A helical tryptophan, with two arginines nearby, marks the site on a STAS/SEC14 domain-containing protein from Spongiibacter against which an antibody Fv was varied. All structures were predicted, and every outcome came from scoring their interfaces rather than from measurement.

Target sequence: MNYRPHGEHKLHCDDDIITAELLGTWNAEAAEHYGRDLRAHIRRLNGRPWARIIDLRSYELHTPEVIEMGKQFAAWAADNGCAFHCYIYSNALQRDTVKAMFEDISQARDEATTMEEAVEKCRRALARAAKASGDLQRR

Starting antibody: VH: QVQLQQSGAELVRPGASVTLSCKASGYSLNDLSIHWVKQTPVHGLEWIGTILPAYNDTAYNQKFKGKAILTAGKSSSTAYMELRSLTSEDSAVYYCTGSRDHLDYWGQGTLVTVSA VL: DVVMTQTPLSLPVSLGDQASISCRSSQSLARLILYNNLHWYLQKPGQSPNLLIYKVSNRASGVPDRFSGSGSGTDFTLKISRVEAEDLGVYFCSQLLVERLTFGGGTKLEIK

Predicted complex (target, then binder):
């Protein structure tokens, strides 16, 4: 059975901060499209540390496969230059989705209520990562 | 515990194609990045390409673009590499290797011999 | 593309010697050190490569403490404090970044 994508994403890249707005109800096909688009941007960073903002305020429901794919991506991102994850959500279902996806991830994350707060948290995390790299060089 | 089992040795003629397989057990294929590596005495270890099976997404070394095609069967827990238009320079041992962040698991290697 | 250059290509030793193997990257990995993407592998004769050291300095499970890794930026070192017969083989450094791999050319550790 051929399922069409449900749900949409909008990506915005501001240098080393990648913002994703996730909208609607998602299936595996939507998650595949999102993951490929996002990874294309990450490859262009060519190993530079980056942070991501995931705006879930228009996100509704998902099939079970989407959670598993989200876990896979979060684990991959942590090992491929992601210094920080920041989630924006407005309800308990969205928060539970984030909790489920991050059960196995060891990277720094936080939540925010506005885009401005999320950007500020990402900038601080990236600055901390750059300082840590400088400190390791002096060893 | 985690194993990557590769298909057996291949003896093929120049100009033919061959498909090598790499079956994961003890771990879900969808949890791994699967990398393919060529080894020869002259060039050592060369990265061919990587597949992320969960997203059916690939990245290739430019040297091997068009030579190698990476795919994965999610239900069979198997990654595949097709090598096209074989020449004697494609004679090598080919490894699959899988990891989340470093290459923890290596297949046993598949010898490909291209001979007239 | 990052190029990894290993020296020496061949390292003759006597059992019990200290050994040191160098890996130099064509680009600084210092800004990437947070992600610890430089690894070392040992390939014994007739075997697949096996992970020895990951993320510059962390020993893989089962690797003896006579192996240590260090370095940052462009210069990385693998040291063996007291070489044993089971340590002989070819050592490779590698860098894995966003699914791109590069390998050093290898260093053959062999008996004098």
């Amino acid at each position: 059975m051929n399922y069409r994508p449900h749900g949409e994403h909008k990506l915005h890249c501001d240098d080393d901060i990648i913002t994703a707005e996730l909208l609607g109800t998602w299936n595996a096909e939507a998650a595949e499209h999102y993951g490929r688009d996002l990874r294309a941007h990450i490859r262009r960073l060519n190993g530079r540390p980056w942070a991501r903002i995931i705006d879930l305020r228009s996100y509704e429901l998902h099939t079970p496969e989407v959670i598993e794919m989200g876990k896979q991506f979060a684990a991959w991102a942590a090992d491929n230059g992601c210094a920080f994850h920041c989630y924006i959500y407005s309800n308990a279902l969205q928060r539970d989705t984030v909790k489920a996806m991050f059960e196995d991830i060891s990277q720094a994350r936080d939540e925010a209520t506005t885009m401005e707060e999320a950007v500020e948290k990402c900038r601080r995390a990236l600055a901390r990562a750059a300082k840590a790299s400088g400190d390791l060089q002096r060893r | 515990q985690v194993q990557l089992q590769q298909s057996g040795a291949e003896l093929v003629r120049p100009g033919a194609s061959v498909t090598l397989s790499c079956k994961a057990s003890g771990y879900s294929l969808n949890d791994l990045s699967i990398h393919w590596v060529k080894q020869t005495p002259v060039h050592g270890l060369e990265w061919i390409g990587t597949i992320l099976p969960a997203y059916n997404d690939t990245a290739y070394n430019q040297k091997f673009k068009g030579k190698a095609i990476l795919t994965a069967g999610k239900s069979s827990s198997t990654a595949y590499m097709e090598l096209r238009s074989l020449t004697s320079e494609d004679s090598a041992v080919y490894y699959c290797t899988g990891s989340r962040d470093h290459l923890d698991y290596w297949g046993q290697g598949t010898l490909v011999t291209v001979s007239a | 593309d990052v190029v990894m250059t290993q020296t020496p290509l061949s390292l003759p030793v006597s059992l019990g010697d200290q050994a040191s193997i160098s890996c130099r990257s064509s680009q600084s990995l210092a800004r990437l050190i947070l992600y610890n993407n430089l690894h070392w592998y040992l390939q014994k004769p007739g075997q697949s490569p096996n992970l020895l050291i990951y993320k510059v300095s962390n020993r893989a499970s089962g690797v003896p403490d006579r192996f240590s890794g260090s370095g940052s930026g462009t210069d990385f070192t693998l040291k063996i404090s007291r070489v044993e017969a089971e340590d002989l083989g070819v050592y490779f450094c590698s860098q894995l970044l966003v699914e791109r791999l590069t390998f050093g050319g290898g260093t053959k550790l062999e008996i004098k």

Numbering is sequential along each chain. Each variant was built on and compared with the reference, the best design so far, beginning with the starting antibody.

## Variant 1

Light-chain Tyr35Asp and Arg100Ala replaced residues that only grazed target Ala78 and Arg43, respectively. Predicted affinity decreased sharply, and the pair was dropped. No reliable complex emerged, which such slight contacts did not explain.

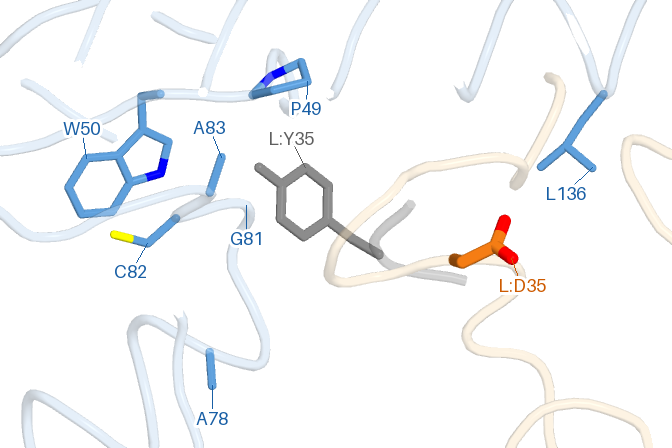
Light-chain Tyr35Asp near target Ala78 and Leu136, with the old side chain gray, the new one orange and target residues blue. In every panel, a dashed line is a polar contact in that particular model; only those that persist from model to model count as bonds in the text.

## Variant 2

Light-chain Ile33Val shortened a side chain that brushed target Ser133. The change was predicted to be harmless but was not kept. Valine brushed target Leu136 instead, apparently trading one marginal contact for another.

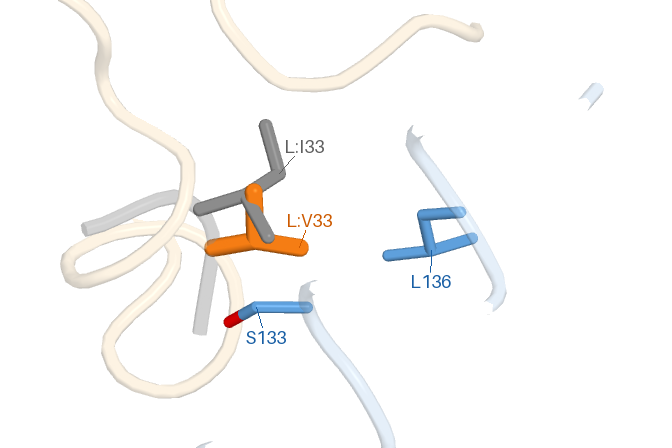
Light-chain Ile33Val with target Ser133 and Leu136.

## Variant 3

Light-chain Leu32Pro altered a CDR-L1 residue in loose contact with target Gly47, Arg48, Pro49 and Ser133. The variant ranked higher and became the reference. Proline packed against target Pro49, Ala130 and Ser133, while neighboring light-chain Ile33 gained target Pro49, Ala83 and Ala129. The rigid ring probably settled the loop onto this largely nonpolar patch.

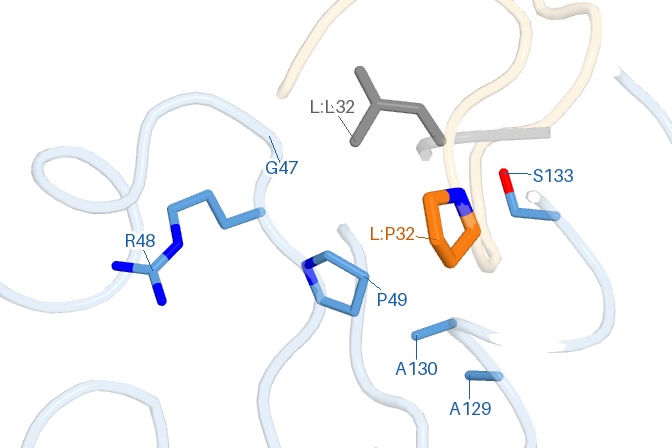
Light-chain Leu32Pro with target Pro49, Ala130 and Ser133.

## Variant 4

Light-chain Glu99Gly removed a salt bridge to target Arg43, along with a hydrogen bond and packing to target Trp76. It scored far below the reference and was discarded. No dependable pose remained, suggesting that the glutamate anchored CDR-L3.

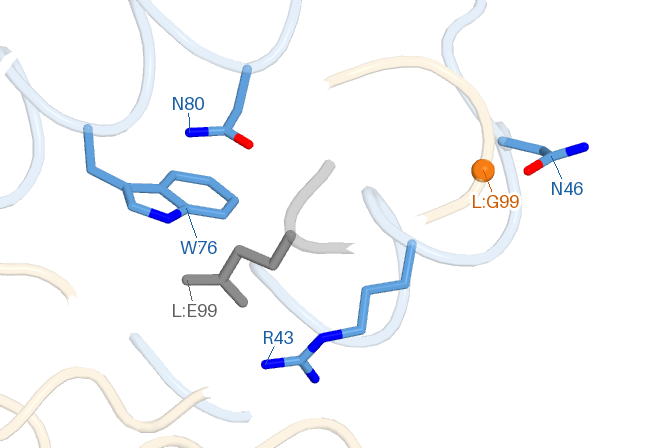
Light-chain Glu99Gly, overlaid on the reference pose, with target Arg43 and Trp76.

## Variant 5

Light-chain Leu34Ser replaced a leucine lying against target Gly47, Asn80 and Gly81. It was predicted to be severely damaging and was rejected. The complex could not be modelled with confidence, perhaps because serine was too small and polar to cover these glycine-bearing loops.

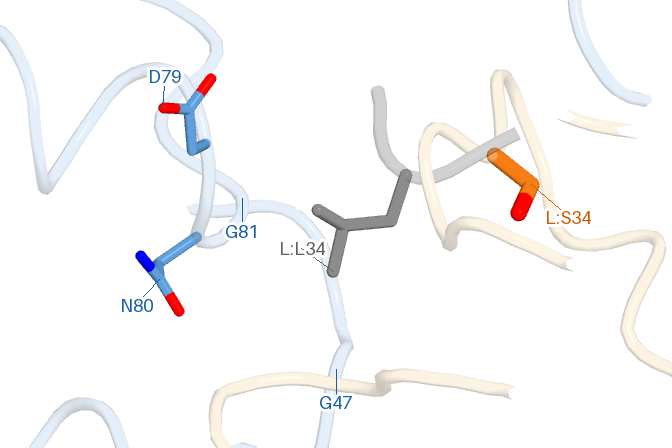
Light-chain Leu34Ser, overlaid on the reference pose, with target Gly47, Asn80 and Gly81.

## Variant 6

Heavy-chain Tyr55Trp enlarged a CDR-H2 ring that packed among target Ala31, Glu32, Gly35, Arg39, Met69 and Phe73 and hydrogen-bonded to the Met69 backbone. The variant ranked level with the reference, which stayed. Tryptophan lost that bond but retained most of the packing, so the groove seemed to accept another aromatic ring.

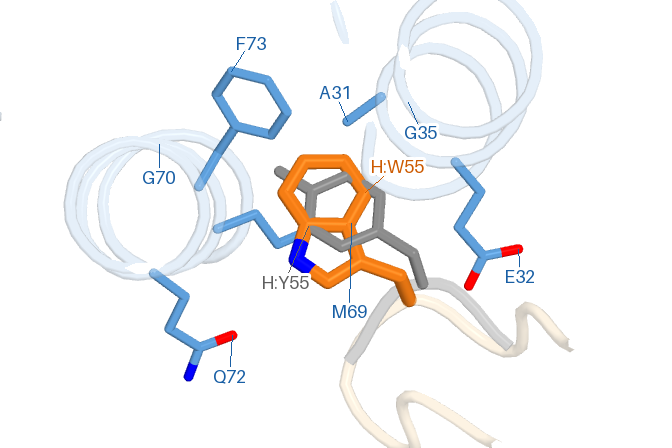
Heavy-chain Tyr55Trp with target Ala31, Glu32, Gly35, Met69 and Phe73.

## Variant 7

Heavy-chain Asp31Leu and Asp101Tyr removed two acids, the first skimming target Gln72 and the second pressed against the like-charged target Asp79. Predicted affinity increased greatly, making this the reference.

Leu31 packed on target Glu68 and Lys71, and heavy-chain Ser28 and Asn30 gained hydrogen bonds to that glutamate. Tyr101 lay against target Ala78 and Ile105 and hydrogen-bonded to the Ser106 backbone. Relieved repulsion and added packing plausibly both helped, but neither change was tested alone.

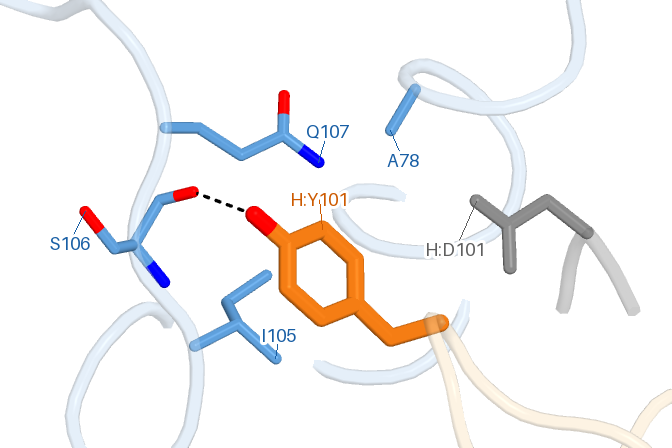
Heavy-chain Asp101Tyr with target Ala78, Ile105 and Ser106, the old binder overlaid on the new pose.

## Variant 8

Heavy-chain Arg100Tyr replaced a CDR-H3 arginine that formed a salt bridge with target Asp104, packed on Lys71 and Ala75, and hydrogen-bonded to the Lys71 backbone. It was predicted to be tolerated, without displacing the reference. Tyrosine preserved the packing and hydrogen-bonded to Asp104, suggesting that the positive charge was dispensable.

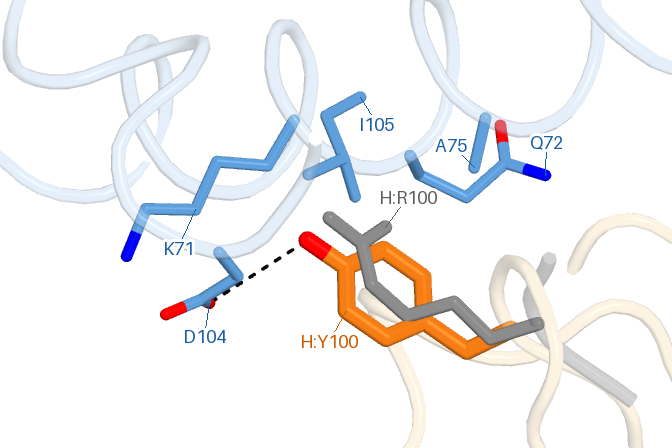
Heavy-chain Arg100Tyr with target Lys71, Ala75 and Asp104.

## Variant 9

Light-chain Pro32Glu and Leu34Tyr replaced residues resting on target Pro49 and Ser133, and on target Asp79, Asn80 and Gly81, respectively. Predicted affinity was essentially unchanged, and neither was adopted. Glu32 made little contact, but Tyr34 reached target Ala83 and Ala129, and light-chain Lys55 paired with target Asp79. Gains and losses may have cancelled.

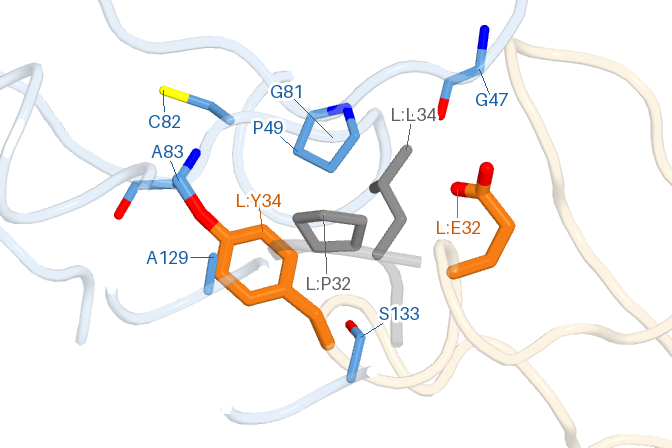
Light-chain Pro32Glu and Leu34Tyr with target Pro49, Ala83 and Ala129, the old binder overlaid on the new pose.

## Variant 10

Heavy-chain Ala54Phe enlarged a residue lightly touching target Glu32 and Met69, while Tyr55Phe removed the hydroxyl from the ring in the groove. The pair ranked far lower and was not retained. Phe54 packed on target Glu68, Met69 and Gln72, and Phe55 kept part of the groove contacts. Heavy-chain Ser28 and Asn30 lost their bonds to target Glu68, possibly displaced by the added bulk.

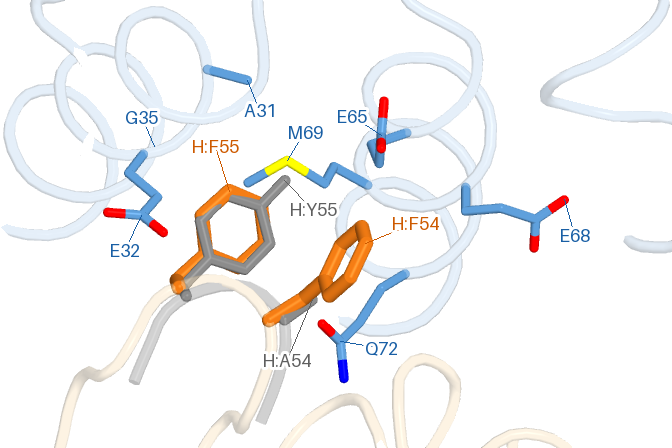
Heavy-chain Ala54Phe and Tyr55Phe with target Glu32, Glu68, Met69 and Gln72.

## Variant 11

Heavy-chain Leu52Phe altered a residue packed on target Arg39 and Trp76, and light-chain Tyr35Met one packed on target Leu136. Together they were predicted to be very harmful and were dropped. Phe52 kept both partners, Met35 only grazed target Ala78, and the hydrogen bonds to target Glu68 disappeared. Either change could have shifted the fit.

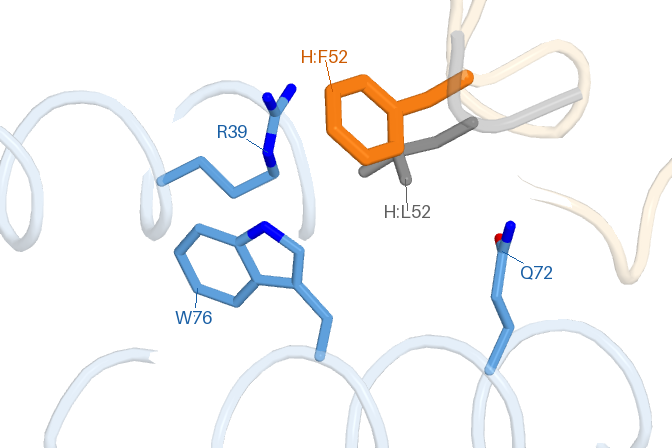
Heavy-chain Leu52Phe with target Arg39 and Trp76.

## Variant 12

Heavy-chain Leu31Ile and Leu32Phe changed adjacent CDR-H1 residues, one packed on target Glu68 and Lys71, the other just reaching Gln72. The variant scored far below the reference, which stood. Both new residues merely brushed target Gln72, and heavy-chain Ser28 lost its bond to target Glu68. Earlier side-chain branching or extra bulk may have unseated the loop.

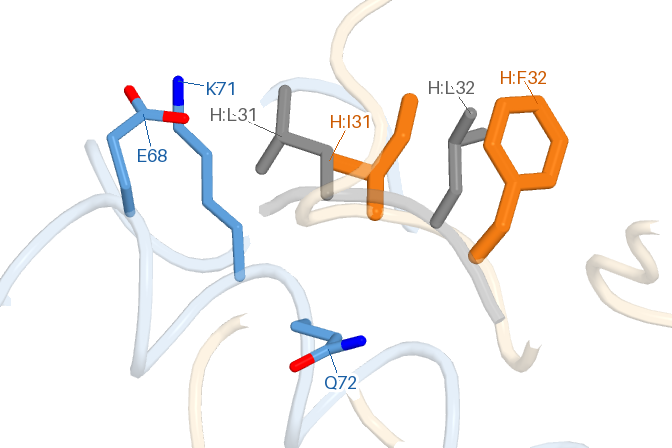
Heavy-chain Leu31Ile and Leu32Phe with target Glu68, Lys71 and Gln72.

## Variant 13

Heavy-chain Ser33Arg lengthened a residue at the edge of target Gln72 and Trp76, and Tyr55Thr removed the ring from the groove. Predicted affinity decreased steeply, and both were discarded. No credible pose was found. Crowding by arginine, an underfilled groove, or both could have been responsible.

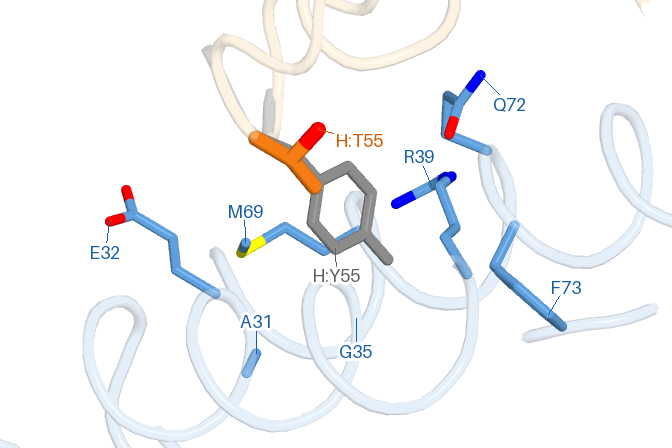
Heavy-chain Tyr55Thr, overlaid on the reference pose, with target Gly35, Arg39 and Met69.

## Variant 14

Heavy-chain Leu52Phe, at the contact with target Arg39 and Trp76, was combined with light-chain Glu99Arg, which reversed the charge paired with target Arg43. This variant ranked much lower and was rejected. Its placement was uncertain. Repulsion from Arg43 was a likely contributor, though the phenylalanine may also have mattered.

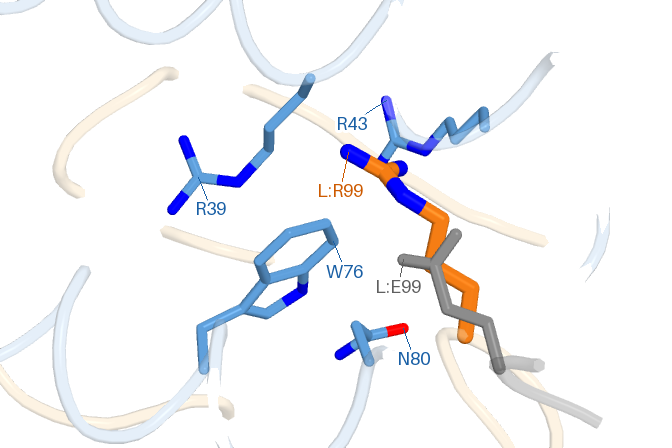
Light-chain Glu99Arg, overlaid on the reference pose, with target Arg39, Arg43 and Trp76.

## Variant 15

Heavy-chain Tyr55Met replaced the groove ring, and light-chain Ala30Ser a residue that packed on target Gln137 and bonded to it through the backbone. The combination was predicted to be strongly damaging and was set aside. Met55 touched target Met69, Gln72 and Phe73 but left the helix bearing Ala31 and Gly35, while Ser30 held no lasting contact. Either loss could have contributed.

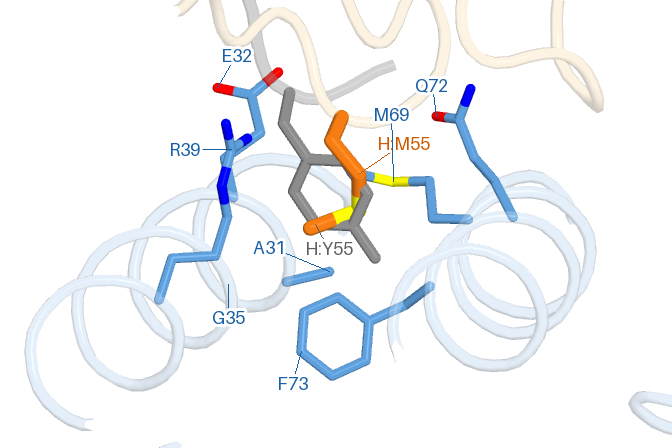
Heavy-chain Tyr55Met with target Ala31, Gly35, Met69 and Phe73.

## Variant 16

Heavy-chain Arg100Gln shortened the residue spanning target Lys71, Ala75 and Asp104. Predicted affinity decreased greatly, so arginine stayed. Glutamine scarcely reached Ala75, and heavy-chain Tyr101 lost its bond to target Ser106. Since uncharged tyrosine had been tolerated, lost reach and packing seemed likelier causes than lost charge.

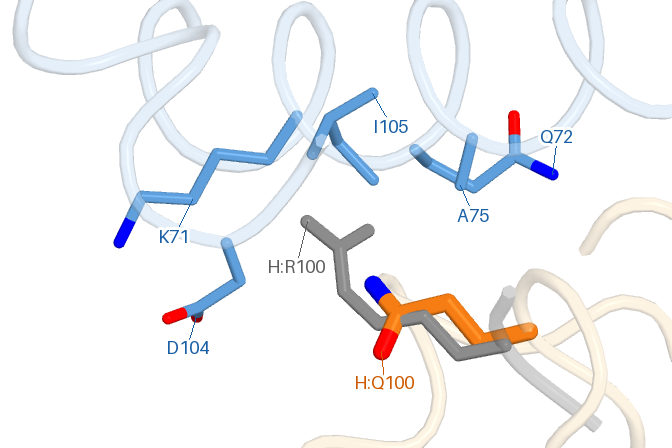
Heavy-chain Arg100Gln with target Lys71, Ala75 and Asp104.

## Variant 17

Heavy-chain Tyr55Phe removed the hydroxyl bonded to the target Met69 backbone, and Arg100Tyr replaced the salt-bridge partner of target Asp104. The variant scored above the reference and replaced it.

Phe55 kept the groove packing and gained a backbone hydrogen bond to target Arg36, while Tyr100 again bonded to target Asp104. Heavy-chain Asn30 and Lys74 engaged target Glu65, although salt bridges to target Arg39 and Glu32 were lost. Because Arg100Tyr alone had been neutral, Phe55 probably supplied the gain, at least alongside Tyr100. This also pointed to Ala54Phe as the liability in variant 10.

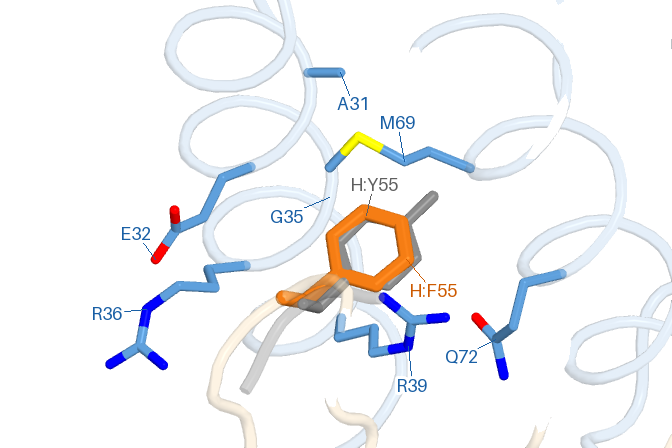
Heavy-chain Tyr55Phe with target Ala31, Gly35, Arg36, Arg39 and Met69.

## The final design and the target's preferences

Variant 17 was the best overall, ranking far higher than the start with a confidently predicted interface. It carried light-chain Leu32Pro and heavy-chain Asp31Leu, Tyr55Phe, Arg100Tyr and Asp101Tyr.

Final sequence: VH: QVQLQQSGAELVRPGASVTLSCKASGYSLNLLSIHWVKQTPVHGLEWIGTILPAFNDTAYNQKFKGKAILTAGKSSSTAYMELRSLTSEDSAVYYCTGSYYHLDYWGQGTLVTVSA VL: DVVMTQTPLSLPVSLGDQASISCRSSQSLARPILYNNLHWYLQKPGQSPNLLIYKVSNRASGVPDRFSGSGSGTDFTLKISRVEAEDLGVYFCSQLLVERLTFGGGTKLEIK

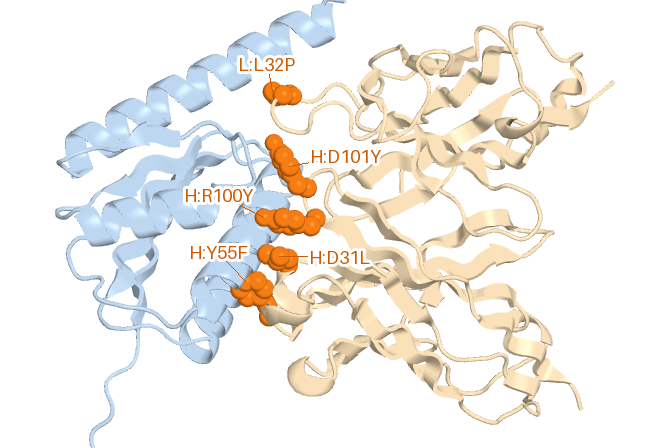
The final complex, with the target pale blue, the binder pale orange and side chains differing from the start as orange spheres.

On the heavy chain, the predictions favored an aromatic ring at 55 between target Gly35 and Met69, and a large residue at 100 able to hydrogen-bond to target Asp104. Leucine at 31 and tyrosine at 101 were favored together over acids, with Ser28 and Asn30 bonding to target Glu68. On the light chain, they favored glutamate at 99 against target Arg43 and Trp76, proline at 32 against target Pro49, and a bulky, largely nonpolar residue at 34.

The clearest things to avoid were removing the light-chain Glu99 side chain, serine at light-chain 34 and glutamine at heavy-chain 100. On evidence from paired changes only, the predictions also disfavored an acid facing target Asp79, nonaromatic residues at heavy-chain 55, added bulk at heavy-chain 32, 33, 52 or 54, and replacing light-chain Tyr35.